An isoleucine near the start of the target chain stood out in this binding site, with residues from two binder helices gathered around it. The target was a winged helix-turn-helix transcriptional regulator from Bacteroidota, or possibly one domain of it, and its partner was a 67-residue minibinder.

Target sequence: MGGVIGGAIDAIDELTKRQKAVLKLIATNTTITYTEIAEALGINESPVGKHINALKTKGFIKRHGGTQGYWEINLEKNQ

Starting binder: SSKEKKNKKLAEKLADEIVAEAKSPEELIRLWLRTAAKNPSWSADIIDFLYTTMSKKFKKKEKAAAS

Computed backbone of the complex, before any changes:
């Protein structure tokens, strides 16, 4: 019931504003493309890759199935 | 802007609702993402504002419950 706050909140605290927005876009549409993310944020595609890599490295997202796949979202700390 | 100011007021009210409803840190984050998705016109600043507001309030709530 009660307890120490940690895990998902600590991990999200480390994300930049832009990375939080990317995570939200992926959570909204798990088949979203790099182009669609760039358009939604009003930025070039090149920085989108950096944000995606940061989210992957921190364990928030994982790519399944290559070009016709989808994003899995994991909010658990266990990486 | 007037629109951004209104969005921040709405986000703050939603943060209170999310904090009251969430039973765990994981649920808090899930509700944050769902709420942001329901407001597709929100800027990255507003999405971040909702998060920082709700996470601060949630941490305060958890500290009060632990004492």
């Amino acid at each position: 019931m009660g307890g120490v706050i940690g895990g998902a909140i600590d991990a999200i605290d480390e994300l930049t504003k832009r990375q939080k927005a990317v995570l939200k876009l992926i959570a909204t549409n798990t088949t979203i493309t790099y182009t669609e993310i760039a358009e939604a944020l009003g930025i070039n595609e090149s920085p989108v890759g950096k944000h995606i890599n940061a989210l992957k490295t921190k364990g928030f997202i994982k790519r399944h199935g290559g070009t016709q796949g989808y994003w899995e979202i994991n909010l658990e700390k266990n990486q | 802007s007037s629109k951004e100011k209104k969005n921040k007021k709405l986000a703050e009210k939603l943060a209170d609702e999310i904090v009251a409803e969430a039973k765990s840190p994981e649920e808090l984050i899930r509700l944050w993402l769902r709420t942001a998705a329901k407001n597709p016109s929100w800027s990255a600043d507003i999405i971040d504002f909702l998060y920082t507001t709700m996470s601060k309030k949630f941490k305060k709530k958890e500290k009060a419950a632990a004492s």

Every structure, and every effect of a sequence change, was computed rather than measured. Each mutant was made by replacing residues in the best binder so far, the incumbent, and was judged against it.

## Mutant 1: S24→T and E26→V

The binder's loop residue S24 had no lasting contact with the target, while E26, on helix 2, sat near the like charge of target E76. Here the pair raised predicted binding, and both replacements were carried forward. T24 stayed clear of the target, but V26 settled against target L75 and E76. Trading repulsion for nonpolar contact probably helped, although neither replacement was tested alone.

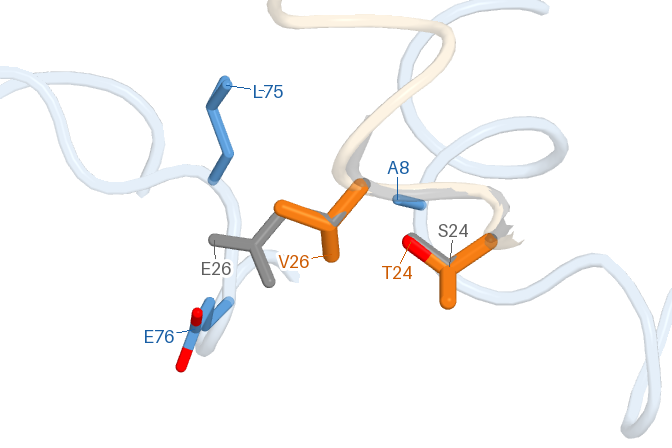
E26→V and S24→T near target A8, L75 and E76, with old side chains in gray, new ones in orange and target residues in blue. Only one of the repeated predictions is pictured each time, with dashes for its possible hydrogen bonds; the text counts only contacts that most of the models share.

## Mutant 2: P25→H

P25, on binder helix 2, rested against target I9. By the model's reckoning, the histidine mutant was a weaker binder than the incumbent. H25 still reached I9, but its neighbor V26 lost contact with target L75. The compact proline may have fitted this nonpolar patch better than a larger, more polar ring.

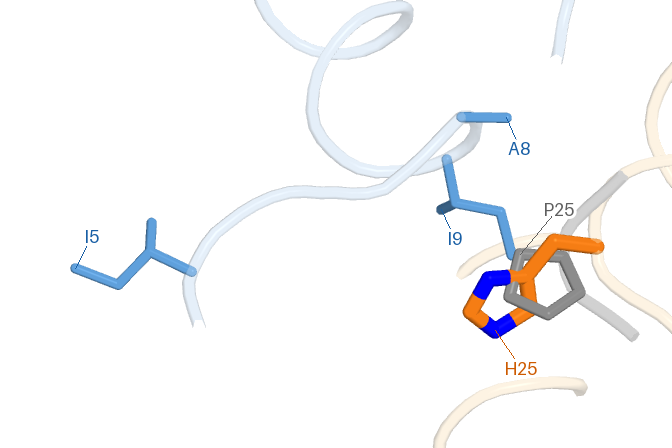
P25→H beside target I5, A8 and I9.

## Mutant 3: D45→Y

On binder helix 3, D45 lay against target K17 and formed a salt bridge with it. The mutant's modelled grip on the target loosened. Y45 only grazed the lysine, suggesting that the negative charge had supplied something a larger, neutral side chain could not.

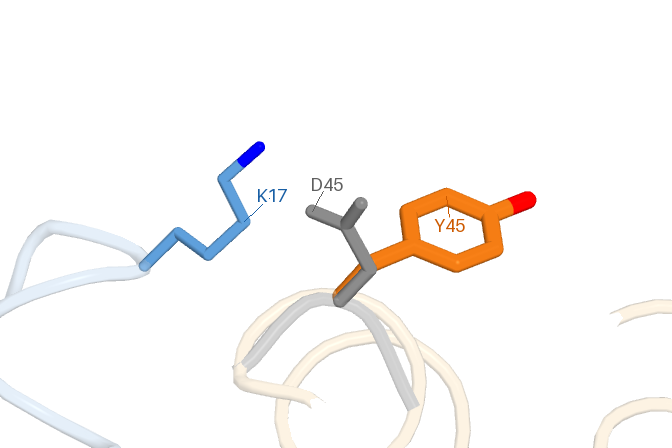
D45→Y beside target K17.

## Mutant 4: A36→W

The small A36 of binder helix 2 touched target K24. In the computational screen, tryptophan here was predicted to weaken binding greatly. The mutant could not be placed reliably on the target, so its contacts were unknown. A plausible explanation was that space suited to a methyl group could not hold an indole ring.

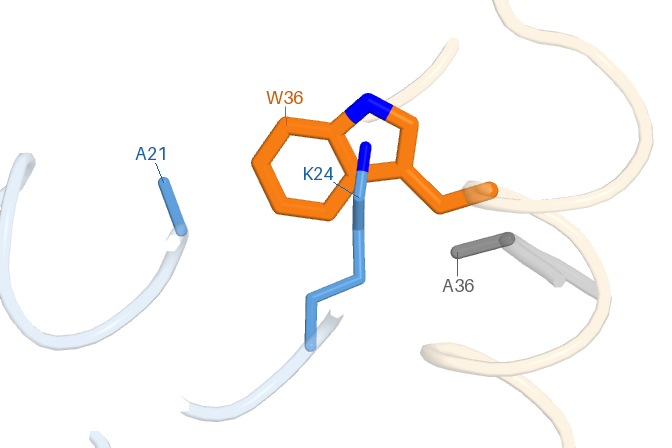
A36→W with target A21 and K24.

## Mutant 5: I47→D and K59→M

On binder helix 3, I47 leaned on target K24, and K59 made a salt bridge with target D13. The predicted outcome, measured against the incumbent, was a wash, and neither replacement was kept.

D47 added a salt bridge to its contact with target K24, while M59 met target I5, G6 and I9 instead of D13. Binder N39 and W42 gained backbone hydrogen bonds to K24, but binder L33 lost touch with it. Gains and losses may have cancelled.

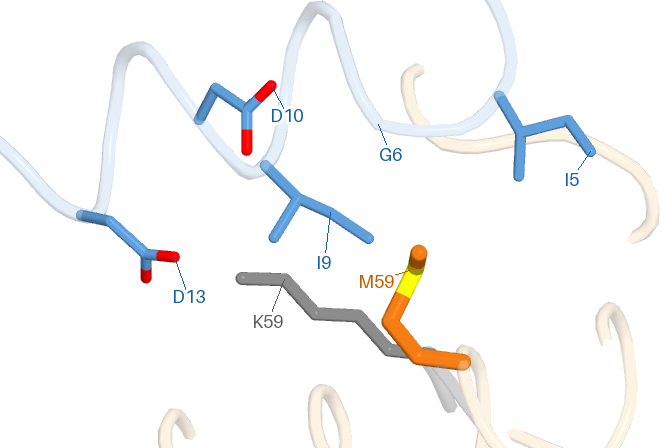
K59→M among target I5, G6, I9, D10 and D13.

## Mutant 6: A66→I

A66, near the end of binder helix 3, had no regular partner on the target. Here isoleucine kept computed binding steady, and the incumbent stayed. I66 merely brushed target I5, so the extra nonpolar surface probably lay too far out to be usefully buried.

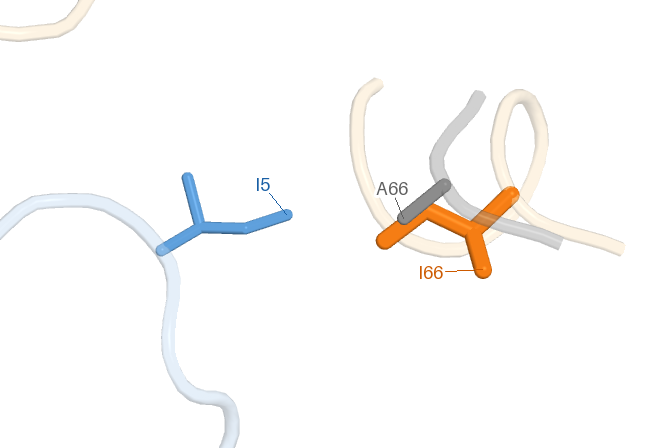
A66→I near target I5.

## Mutant 7: A44→W

A44, on binder helix 3, sat against target K17. The model rated the tryptophan mutant a far weaker binder than the incumbent. W44 reached target A21, K24, L25 and L41, but binder W32 lost target I12, and binder L33 lost target L23 and L75. The bulky ring seemed to win its contacts by levering helix 2 out of its hydrophobic seat.

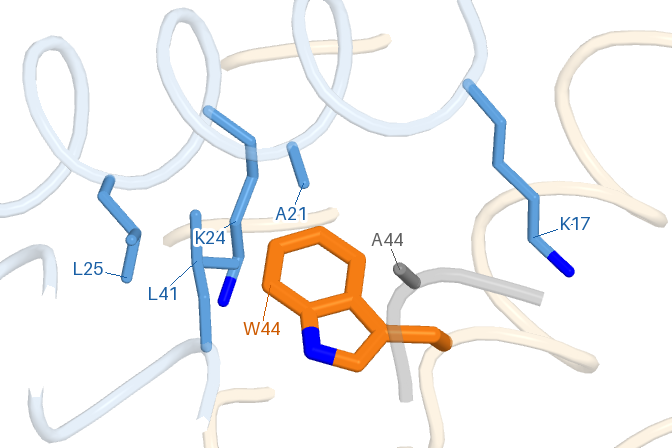
A44→W among target K17, A21, K24, L25 and L41.

## Mutant 8: K59→A

Binder K59, the salt-bridge partner of target D13, was now replaced on its own. The predicted grip loosened. A59 scarcely reached target I5, binder P25 picked up a contact there, and binder F58 shifted from target I9 to I5. Losing the charge pair with little in return was the likely cost, whereas the earlier methionine had come with several new interactions.

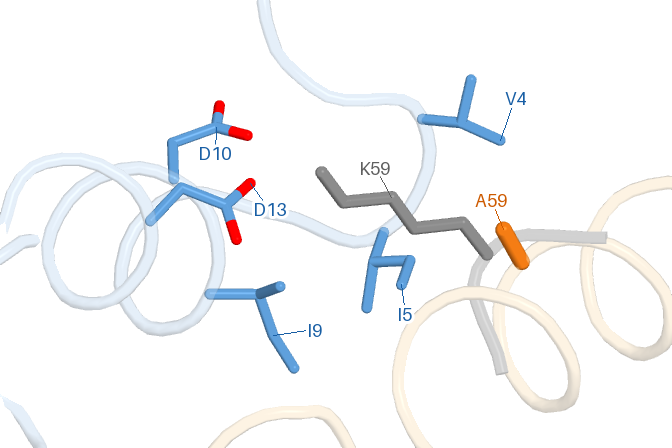
K59→A with target V4, I5, I9, D10 and D13.

## Mutant 9: Y51→R

Y51, on binder helix 3, nestled against target I12, D13 and K20, and hydrogen-bonded to D13 and the backbone of I9 and D13. Arginine was predicted to weaken binding sharply. No dependable bound arrangement emerged. The site probably needed an aromatic ring, and a positive charge near target K20 may have added to the damage.

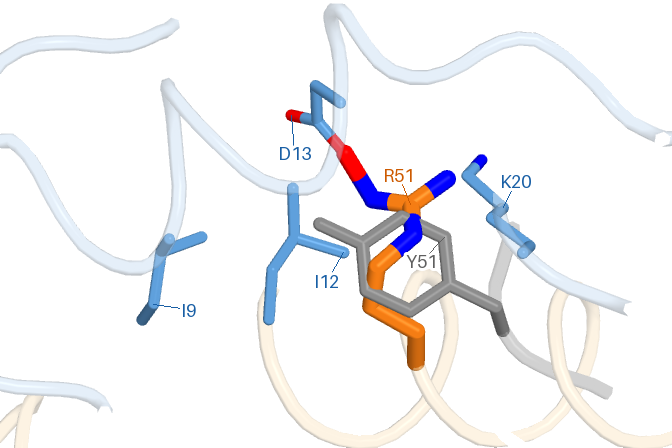
Y51→R with target I9, I12, D13 and K20.

## Mutant 10: D45→E and D48→L

Both binder aspartates touched target K17, with D45 forming a salt bridge to it and D48 another to target K20. Relative to the incumbent, the computed outcome was a large loss. E45 held no stable contact despite keeping its charge, and L48 lay against both lysines without being able to pair with their charges. Binder W32 and L33 also lost target K20 and K24, respectively. The missing salt bridges offered a likely reason, but the blame could not be divided between the replacements.

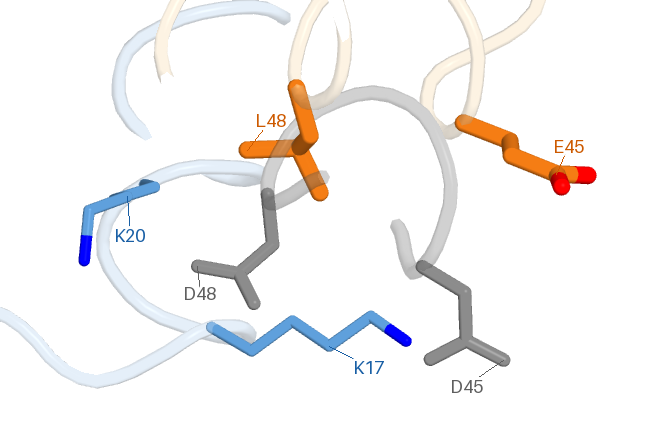
D48→L and D45→E beside target K17 and K20.

## Mutant 11: L33→Q

L33, on binder helix 2, was tucked among target L23, K24, A27 and L75. Here glutamine lowered predicted binding steeply. The mutant's position on the target was too uncertain to interpret, but chemistry suggested a cause: burying an amide in mostly nonpolar surroundings strips it of water while offering few hydrogen bonds in return.

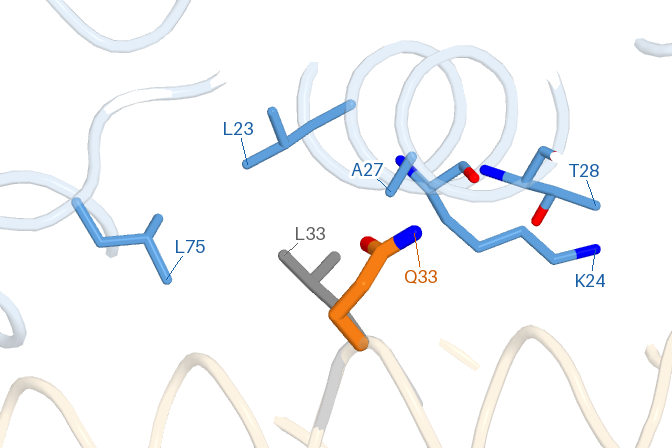
L33→Q, overlaid on the earlier design's pose, with target L23, K24, A27, T28 and L75.

## Mutant 12: P25→A and T53→P

Binder P25 touched target I9, while T53, within helix 3, had no persistent target contact. By the model's reckoning, this mutant bound far more weakly than the incumbent. It yielded no trustworthy complex. Proline inside a helix breaks backbone hydrogen bonding, so P53 may have distorted helix 3, though the loss of P25 could also have mattered.

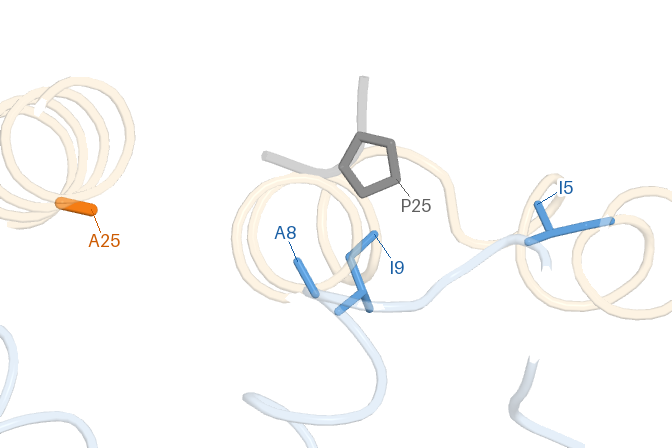
P25→A, overlaid on the earlier design's pose, with target I5, A8 and I9.

## Mutant 13: S55→K

S55, on binder helix 3, only skimmed target I9 and D13. With lysine, the modelled grip tightened, and this mutant became the incumbent.

K55 lay along target I9 and took over the D13 salt bridge from binder K59. Binder L33 gained target I73, A37 gained target A27, and P40 made a backbone hydrogen bond to target K24, although V26 lost target L75. Lysine probably suited the spot because its hydrocarbon stem could cover the isoleucine while its tip met the aspartate.

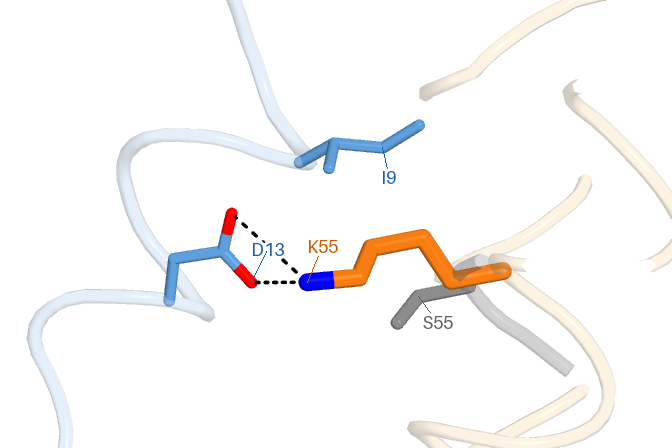
S55→K beside target I9 and D13.

## Mutant 14: A44→V and I46→T

In the new incumbent, A44 lightly touched target K17 and A21, and I46 made no sustained target contact. The pair was predicted to weaken binding greatly. V44 pressed more fully on K17 and A21, and T46 stayed off the target, but the recently gained contacts of binder L33, A37 and P40 disappeared. Added bulk at 44 or disturbed packing within the binder at 46 might have shifted the helices; this mutant could not distinguish the two.

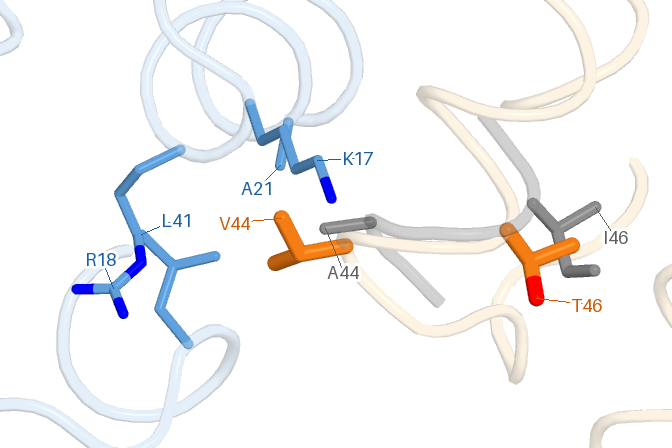
A44→V and I46→T with target K17, R18, A21 and L41.

## Mutant 15: I47→L

Binder I47 now rested on target A21 and K24. Compared with the incumbent, the predicted result for leucine was a loss. L47 kept both partners and added target K20, but binder L33 lost target K24. Because the two side chains are the same size, their different branching probably altered the fit.

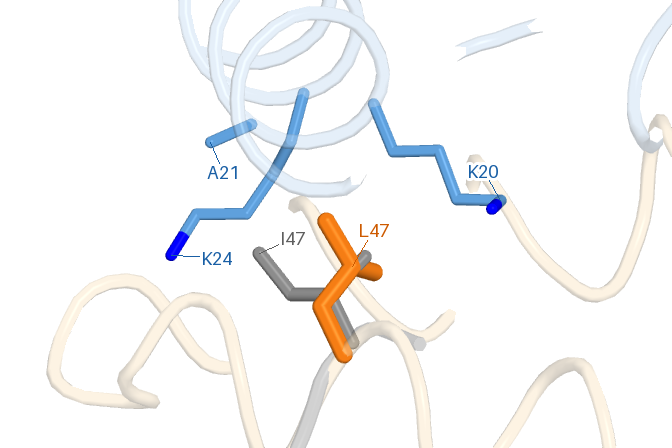
I47→L beside target K20, A21 and K24.

## Mutant 16: Y51→F

Binder Y51 still lay against target I12, D13 and K20, with hydrogen bonds to D13 and the I9 backbone. Here removing its hydroxyl raised predicted binding, and F51 was carried forward.

The hydrogen bonds vanished, but the ring kept its other contacts and also packed against target I9. Binder W32, A44 and D48 gained packing with target L23, K17 and K20, respectively. The hydroxyl's bonds may have been worth less than the closer fit possible without it.

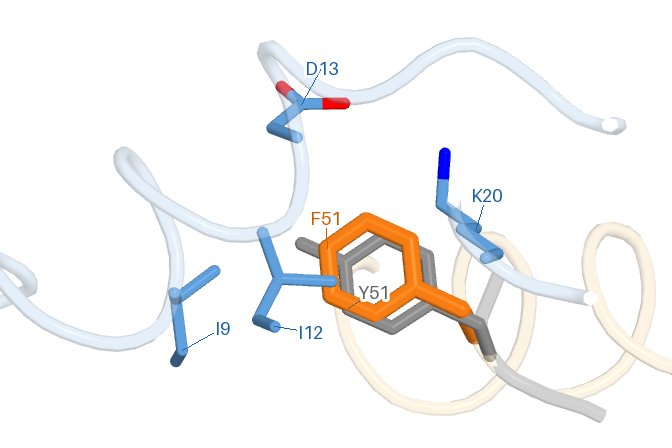
Y51→F among target I9, I12, D13 and K20.

## Mutant 17: K9→R and A44→V

K9, on binder helix 1, had no steady partner on the target, while binder A44 touched target K17. The computed grip neither tightened nor loosened, so the incumbent remained. R9 stayed out of the interface, and V44 kept the K17 contact. Valine thus seemed tolerable at 44, which cast suspicion on I46→T in mutant 14, although the surrounding sequence differed.

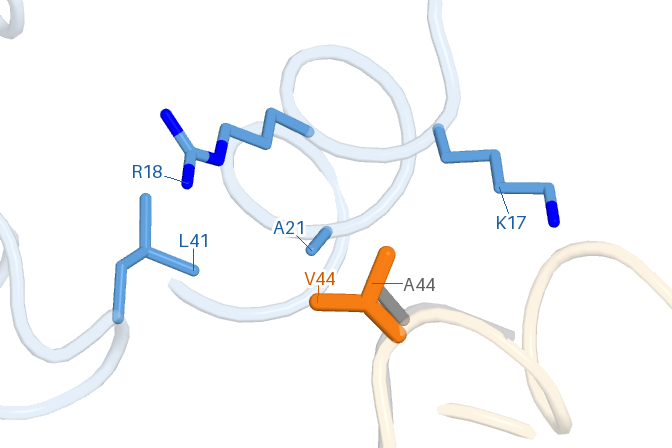
A44→V with target K17, R18, A21 and L41.

## Mutant 18: F51→Y and T53→A

Binder F51 contacted target I9, I12, D13 and K20, whereas T53 did not engage the target. The screen predicted much weaker binding for this pair. Y51 regained its hydrogen bonds, while binder W32 lost target L23 and A44 lost target K17. This agreed with the earlier preference for phenylalanine, but T53→A may have contributed to so large a drop in a way the contacts did not explain.

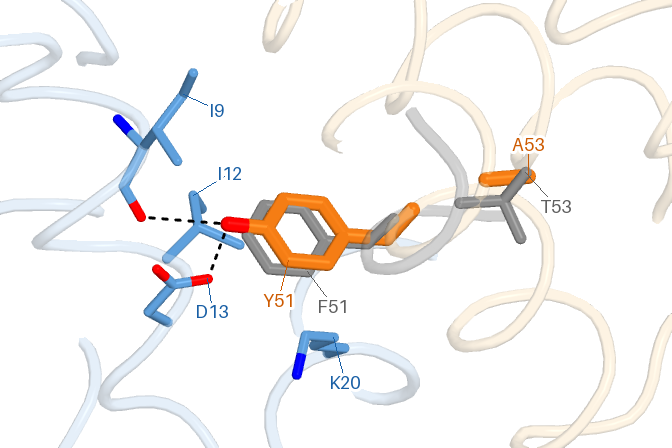
F51→Y and T53→A with target I9, I12, D13 and K20.

## What the predictions favored

The best design was mutant 16, which carried S24→T, E26→V, Y51→F and S55→K. It was predicted to bind far better than the starting design, and its interface was modelled with confidence.

Final binder: SSKEKKNKKLAEKLADEIVAEAKTPVELIRLWLRTAAKNPSWSADIIDFLFTTMKKKFKKKEKAAAS

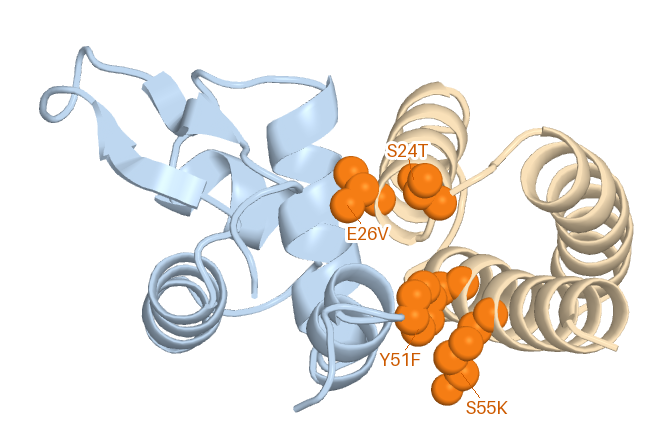
The whole final complex, with the target in pale blue, the binder in pale orange and side chains that differ from the start as orange spheres.

The predictions favored a hydrophobic center on the binder. P25, L28, I29 and F58 surrounded target I9, W32 covered target I12, K20 and L23, and L33 sat among target L23, K24, A27, I73 and L75. Binder position 51 did best with phenylalanine, 47 preferred isoleucine to leucine, and 36 and 44 suited small side chains.

Around that center they favored complementary charges, with binder D45 and D48 meeting target K17 and K20, binder K55 meeting target D13, and binder R30 meeting target E76. They argued against tryptophan at 36 or 44, histidine at 25, glutamine at 33, arginine at 51, and giving up salt bridges without compensation. Less certainly, because the evidence came from paired replacements, they also disfavored an acid at 26, a polar residue at 46 and proline within helix 3.